What a minibinder needs against a clostridial DUF2513 protein

A proline set within a helix is the most distinctive residue of this site on a DUF2513 domain-containing protein from Clostridia. All structures and effects here are computational: prediction, not experiment, decides each outcome.

Target: MNVNEKIISTKTELLETIKQGVNILDYIKDERDIDFVTNAIVIEKNDEDSYYEETAEIVFKSILYYVLFTDGETKTLNRCKEIAKYGINGIDGINKIRDLVANEERANILFKPVEIASEATAKAVFEKLNERLSKI

Starting binder: MSERLRRALRRGTLTPADRAEFIRRVVAYLADDDAPPFPIDIPPDDPEGRRLFLQATRIYLAERRRR

In silico complex, binder last:
């Protein structure tokens, strides 16, 4: 991922760039950058709950596609965090996210794993996602 | 979706053929915007069904990226 002519290729480099106040969404050029960003933020090396972590990554990718490719959206990580927080407010909040992502094709596809889950499973996925997003 | 497949998902006893069938069904579901709701309730403690759904979602996304 290229940020102002600097190649960002590790989680540590990405997190440092975020901490410096850079809006990294401005520098996403392709699907590989999307995959790098979602993996780097959500996936931790020794997490024992790999289903919840992997599903949280897919949900974050859904939100990221929505924010990046929906006209009129605020293209920032803070907007992604705001949307992800809706999911900890129970079924009404999860449905709000559902309604947002439904209009972007890839976001809609990526939301299906959490959409088909029970409310309890979906809540646990969003708790994991929000835990990871709280670190950035 | 067959009753046998639902029971195998709950037990975590899918054969390779059952896994392939589950993945094909999920991909078909994802590809059809008018598909009825996916009929399998995947509980929190059933890791194989949820992992297969994730795998199928990744497969379908990869296929979409090639278009």
């Amino acid at each position: 991922m290229n940020v102002n002519e600097k190649i960002i290729s590790t989680k540590t480099e990405l997190l440092e760039t975020i901490k410096q106040g850079v809006n990294i969404l401005d520098y996403i050029k392709d699907e590989r950058d999307i995959d790098f960003v979602t993996n780097a933020i959500v996936i931790e090396k020794n997490d024992e709950d790999s289903y919840y972590e992997e599903t949280a990554e897919i949900v974050f990718k859904s939100i990221l596609y929505y924010v990046l490719f929906t006209d009129g959206e605020t293209k920032t990580l803070n907007r992604c965090k705001e949307i992800a927080k809706y999911g900890i407010n129970g079924i009404d909040g999860i449905n709000k996210i559902r309604d947002l992502v439904a209009n972007e094709e890839r976001a809609n596809i990526l939301f299906k794993p959490v959409e088909i889950a029970s409310e309890a499973t979906a809540k646990a996925v969003f708790e994991k996602l929000n835990e990871r997003l709280s670190k950035i | 979706m067959s009753e046998r497949l639902r029971r195998a998902l709950r037990r975590g006893t899918l054969t390779p053929a059952d896994r392939a069938e589950f993945i094909r069904r999920v991909v078909a579901y994802l590809a059809d915007d008018d598909a009825p709701p996916f009929p399998i309730d995947i509980p929190p403690d059933d890791p194989e069904g949820r992992r297969l759904f994730l795998q199928a979602t990744r497969i379908y996304l990869a296929e979409r990226r090639r278009r």

That proline, target P113, lies under the binder's third helix. Edited residues belong to the binder, and the partners they touch belong to the target. Each mutant is built on and compared with the reference, the best design so far.

Problem 1. R65, late in helix 3, forms salt bridges with target E31 and D35 and hydrogen-bonds to Y65. Should R65A be prioritized? Solution. No, predicted binding falls, and no reliable pose emerges. Alanine cannot pair with the acidic residues, which probably help anchor this end.

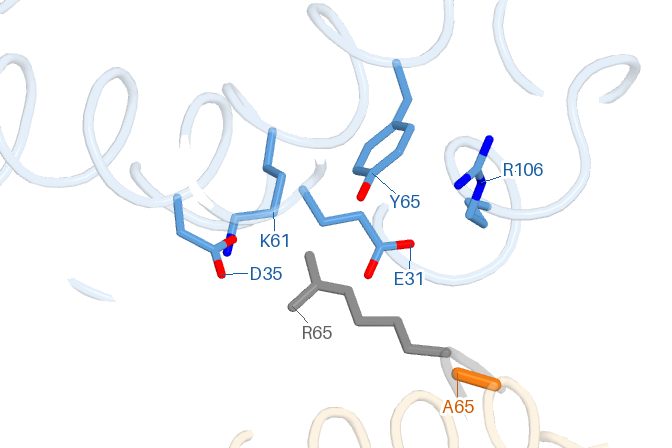
R65A near target E31, D35 and Y65, with the old side chain gray, the new one orange and target residues blue. These views use one predicted model apiece and draw its polar contacts as dashes; the description keeps to bonds found in a majority of the models.

Problem 2. L30 in helix 2 rests on target K112, and loop residue D41 grazes S118. In helix 3, T57 meets P113, while R64 contacts I109 and pairs with E105. How does binding shift with L30G, D41E, T57V and R64Q? Solution. Downward, in the prediction. V57 keeps P113, but glycine nearly loses K112, glutamine drops the salt bridge, and binder R65 loses D35. Any of these could contribute.

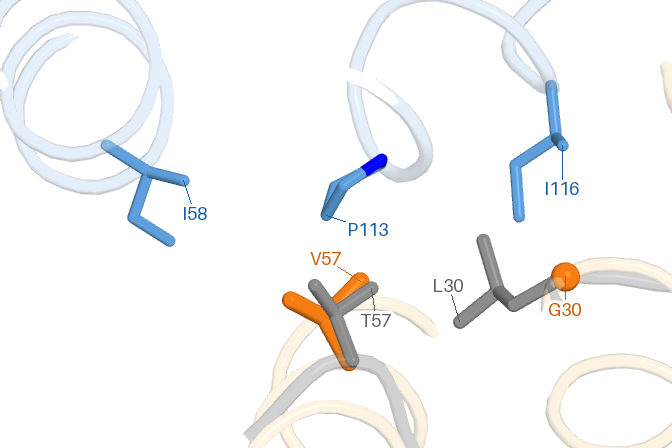
T57V and L30G beside target I58, P113 and I116.

Problem 3. L30 contacts target K112, loop residue P43 brushes T121, R51 in helix 3 hydrogen-bonds to S50, and R65 pairs with E31 and D35. True or false: L30K, P43V, R51K and R65Q cost binding. Solution. True, as modelled. The pose moves, K30 meets I116, and V43 reaches A117 and T121. K51 and Q65 hold no lasting contact, so lost polar anchors may explain it.

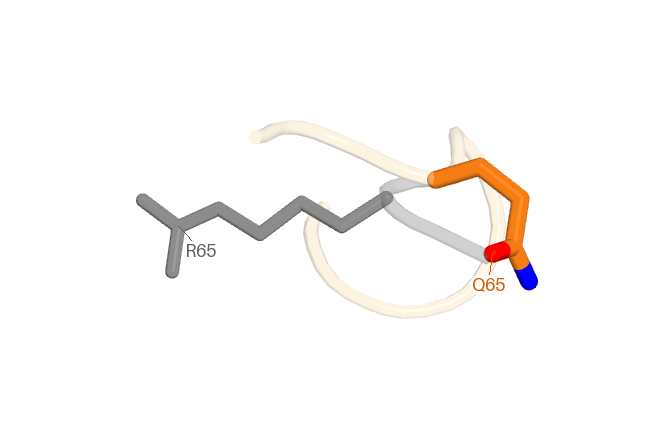
R65Q, with no target residue near enough to draw.

Problem 4. T57 lies against target P113. Does T57S deserve priority? Solution. Yes, predicted binding rises, and this mutant becomes the reference. Serine keeps P113, and binder L61 gains I109. Shedding a methyl group may let the helix settle more comfortably over the proline.

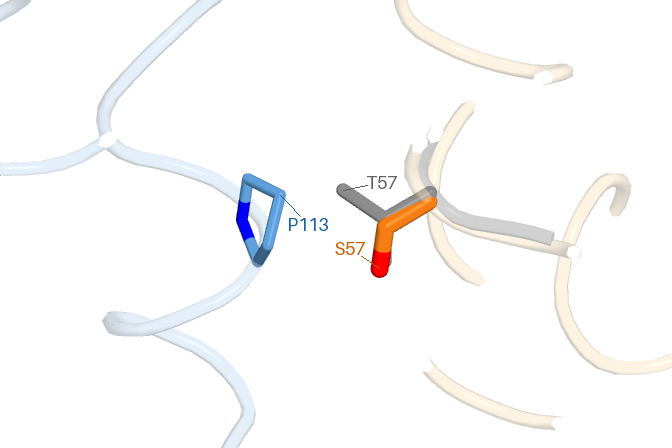
T57S beside target P113.

Problem 5. F53 in helix 3 now contacts target Y51 and I116, while R11 in helix 1 and loop residue D46 have no stable partners. Which way does binding move with R11A, D46S and F53H? Solution. Upward, by prediction, and all three edits carry forward. H53 keeps I116, A11 and S46 make no lasting contact, and binder loop residues P37 and F38 engage E115, with F38 also reaching I94. The smaller ring may help the loop settle, but no edit is isolated.

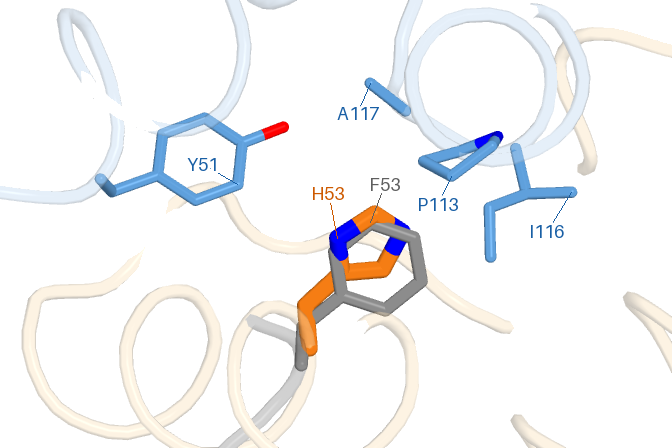
F53H among target Y51, P113, I116 and A117.

Problem 6. Loop residue P44 covers target A117 and T121. In helix 3, Y60 hydrogen-bonds to the I109 backbone, R64 contacts R106 and I109, and R65 pairs with E31. True or false: P44M, Y60L, R64Q and R65L weaken binding. Solution. True, a loss is predicted. The binder repositions, with M44 on Y51, Q64 bonding to K112, and L65 against R106, I109 and L110. These contacts apparently cannot replace the tyrosine's hydrogen bond and the arginine's salt bridge.

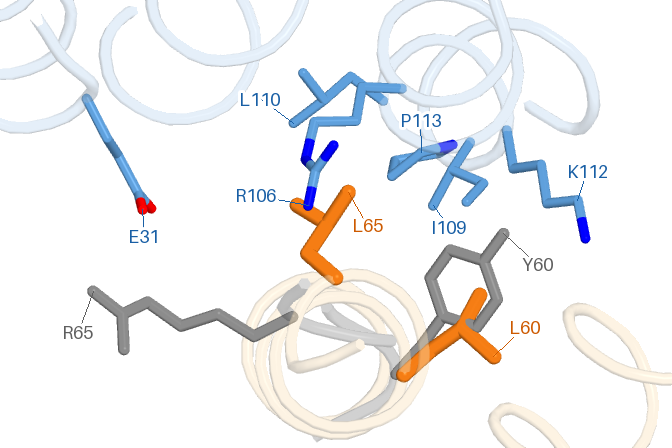
R65L and Y60L near target E31, R106, I109 and K112.

Problem 7. H53 leans on target I116. Is H53Y worth making first? Solution. No, modelled binding falls. Tyrosine adds Y51 and a hydrogen bond to the P113 backbone, but binder P37 loses E115 and F38 loses I91 and I94. The larger ring seems to gain locally at the loop's expense.

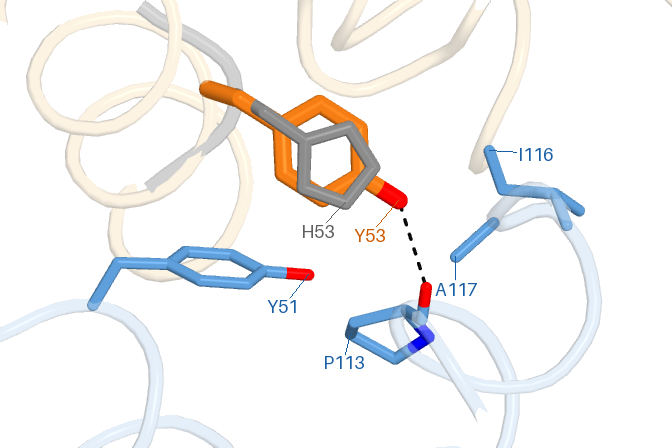
H53Y among target Y51, P113, I116 and A117.

Problem 8. In helix 2, Y29 touches target I116 and L30 spans K112, P113 and I116. Loop residue F38 contacts I91, I94 and E115, and R50 in helix 3 pairs with D49. What happens to binding with Y29R, L30Y, F38V and R50K? Solution. It drops sharply in the prediction, leaving no dependable pose. Disturbing several packing sites at once is a plausible cause.

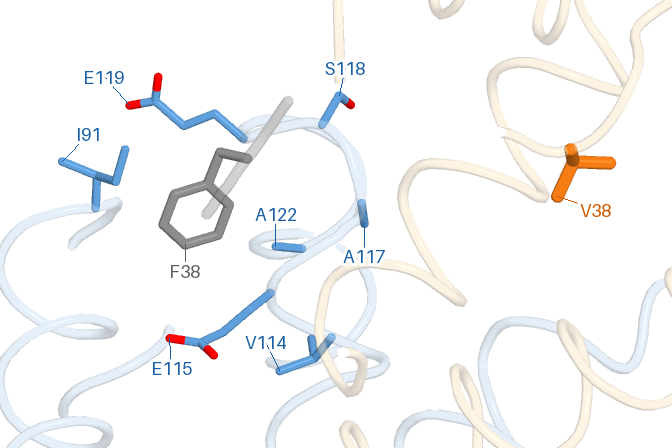
F38V placed on the earlier pose, near target I91, E115 and E119.

Problem 9. In the loop, F38 contacts target I91, I94 and E115, I42 skims I116, and P43 has no regular partner. True or false: F38G, I42V and P43Q sacrifice binding. Solution. False, predicted binding is about the same, and the reference stands. The ring's packing goes and V42 holds nothing, but Q43 hydrogen-bonds to the I116 and S118 backbone, and binder I40 bonds to I116. These gains may offset the loss.

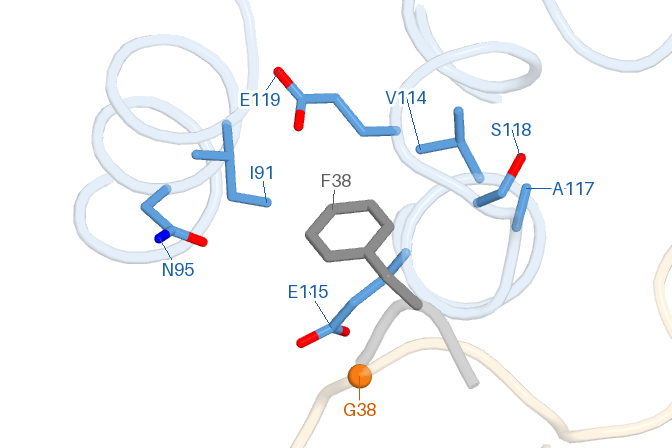
F38G near target I91, E115 and E119.

Problem 10. L30 spans target K112, P113 and I116, loop residues I40 and P43 lack steady partners, and R66 in helix 3 sits near the like-charged R106. Should L30M, I40L, P43Q and R66A be prioritized? Solution. Yes, computed binding rises, making this the reference. M30 keeps all three contacts, Q43 meets S118, and L40 and A66 stay free. Relieved repulsion and extra loop contact may both help, though credit cannot be divided.

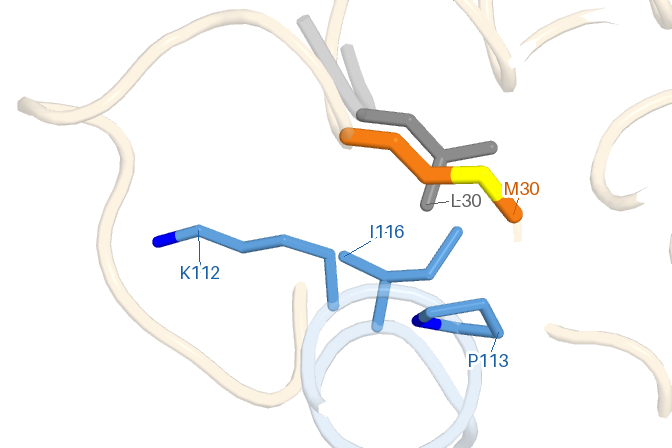
L30M against target K112, P113 and I116.

Problem 11. M30 covers target K112, P113 and I116, P44 covers Y51, A117 and T121, and S57 meets P113. How does binding respond to M30Y, P44Q and S57W? Solution. It is predicted to decline. Y30 and Q44 add hydrogen bonds and W57 reaches I58, I109 and L110, yet binder F38 leaves I91 and I94. Added bulk may displace the loop.

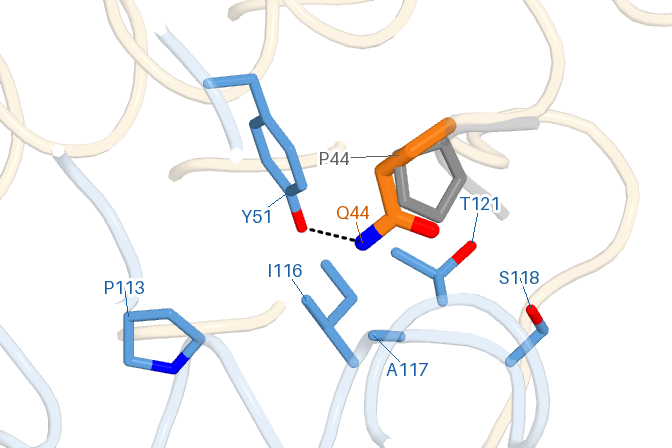
P44Q near target Y51, A117 and T121.

Problem 12. P44 and H53 both contact target Y51. In helix 3, R58 pairs with E54 and L61 lies on I58 and L110. True or false: P44Y, H53L, R58Q and L61H cost binding. Solution. True, the predicted loss is large, with no trustworthy pose. Removing a salt bridge while placing polar histidine on a nonpolar patch could contribute.

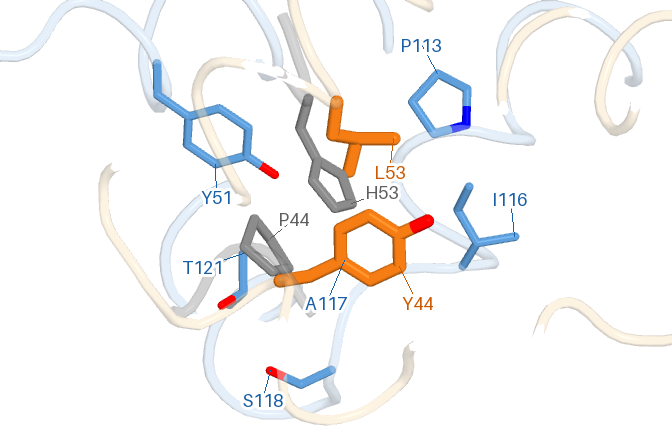
P44Y and H53L near target Y51, I116 and T121.

Problem 13. F38 contacts target I91, I94, E115 and E119, with a backbone hydrogen bond to E115. Does F38G alone merit priority? Solution. No, expected binding falls. Glycine only brushes E115 and I116, although binder L40 gains a backbone bond to I116. The ring's packing evidently matters in this reference; in mutant 9, the accompanying edits or different background may have masked its loss.

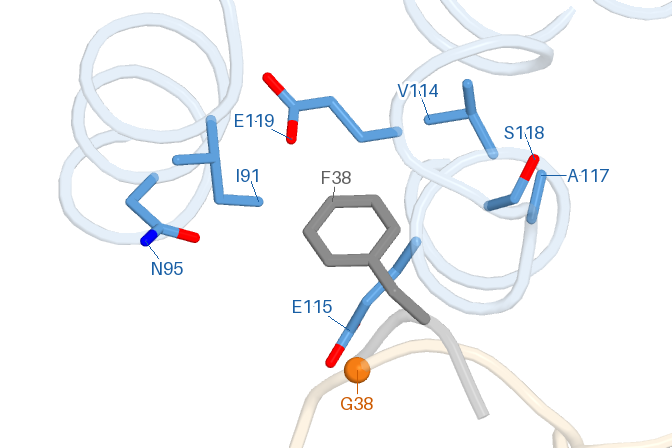
F38G near target I91, E115 and E119.

Problem 14. Y29 grazes target I116, Q43 meets S118, and R50 pairs with D49 while lying on Y51 and Y52. Where do Y29Q, Q43T and R50Y take binding? Solution. Far downward, as modelled. The pose changes, Q29 contacts I116, and T43 hardly reaches T121. Y50 hydrogen-bonds to Y52 but cannot form the D49 salt bridge, one likely cost.

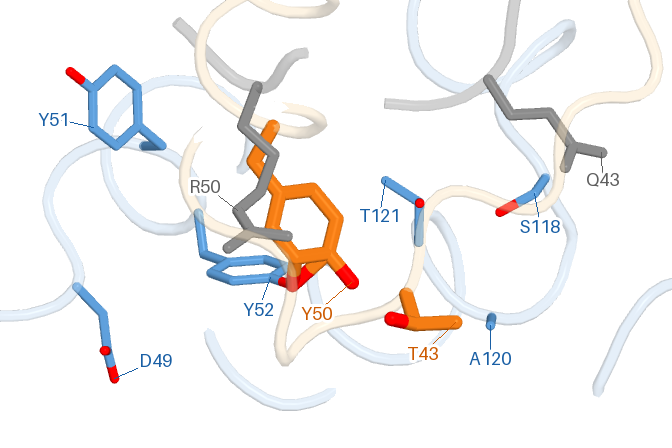
R50Y and Q43T near target D49, Y52, S118 and T121.

Problem 15. In the loop, D33 skims target N108 and K112, P44 covers Y51, A117 and T121, and D45 hydrogen-bonds to S118 and T121. True or false: D33N, P44I and D45A reduce binding. Solution. True, according to the prediction. N33 changes little, I44 keeps only A117, and alanine cannot accept the hydrogen bonds, probably loosening the loop.

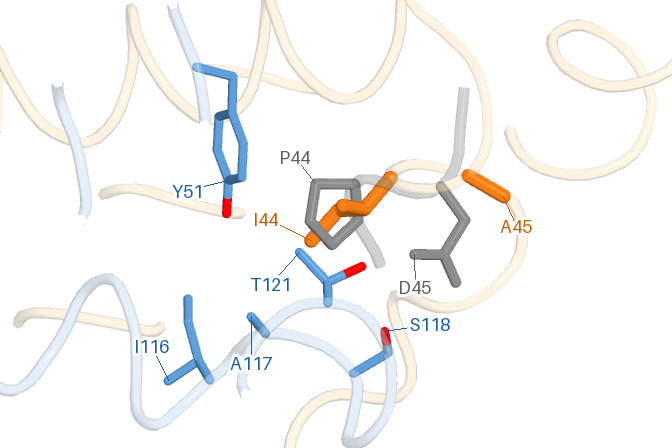
P44I and D45A near target Y51, A117, S118 and T121.

Problem 16. M30 and S57 meet target P113, D45 bonds to S118 and T121, and L61 lies on I58 and L110. Should M30W, D45Y, S57F and L61F be prioritized? Solution. No, predicted binding falls steeply. F57 and F61 contact I109 and L110, but the binder shifts, W30 loses K112, Y45 holds nothing, and F38 leaves I91 and I94. Four new aromatics may crowd the interface.

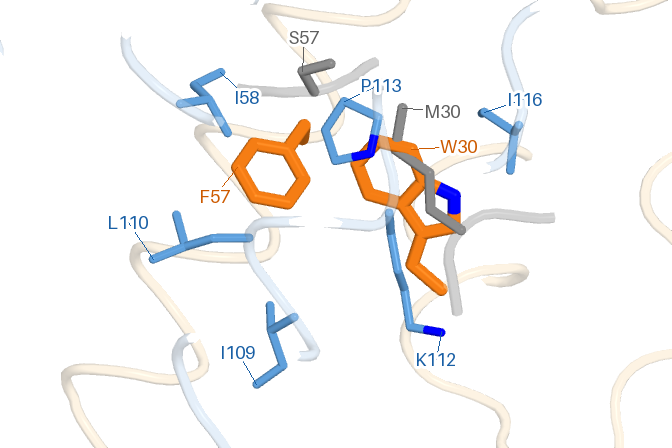
M30W and S57F near target I58, L110, P113 and I116.

Problem 17. R50 pairs with target D49, Y60 hydrogen-bonds to the I109 backbone, and L61 contacts I58 and L110. How does binding shift with R50E, Y60K and L61F? Solution. Strongly downward in the prediction, and no convincing pose remains. E50 would face acidic D49 and K60 would approach basic K112, so repulsion may contribute.

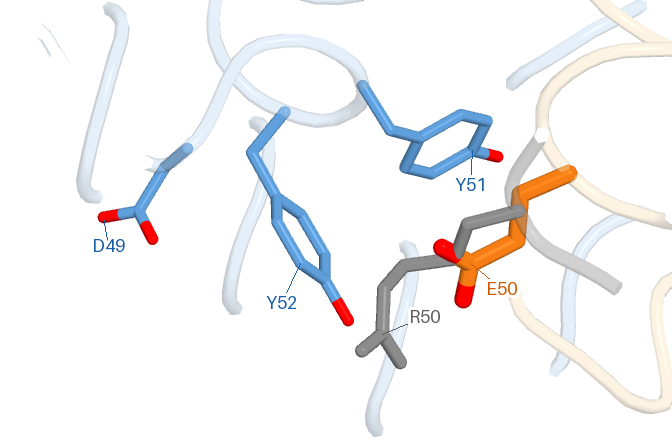
R50E near target D49, Y51 and Y52.

The best design is mutant 10, predicted to bind far better than the start, with a confidently modelled interface. It carries R11A, L30M, I40L, P43Q, D46S, F53H, T57S and R66A.

Final binder: MSERLRRALRAGTLTPADRAEFIRRVVAYMADDDAPPFPLDIQPDSPEGRRLHLQASRIYLAERRAR

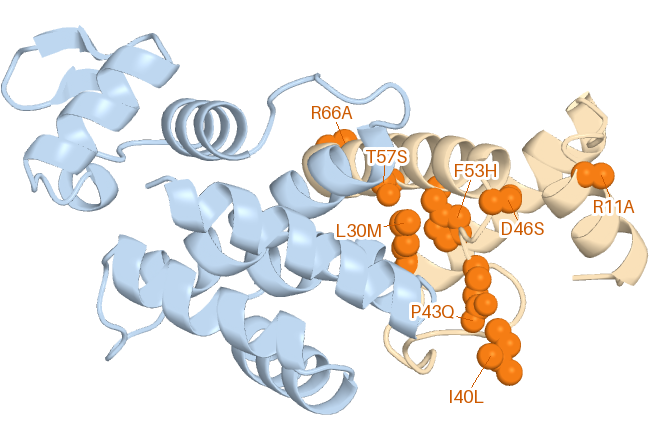
The final complex, target pale blue and binder pale orange, with side chains that differ from the start as orange spheres.

The predictions favor modest side chains around target P113 and I116: serine at binder position 57, histidine rather than tyrosine at 53, and flexible, nonpolar methionine at 30. In the binder's loop, they favor aromatic F38 against target I91 and I94, compact P44 on Y51 and A117, and D45 accepting hydrogen bonds from S118 and T121. Along helix 3, Y60 bonds to the target's I109 backbone, L61 covers I58 and L110, and arginines at 50, 58 and 65 meet target D49, E54 and the E31/D35 pair. Single edits support the choices at 38, 53, 57 and 65; the rest are inferred from contacts and grouped edits. The predictions disfavor removing those charges, stripping the loop's anchors, or adding large rings near the target's proline, even when the rings make new contacts.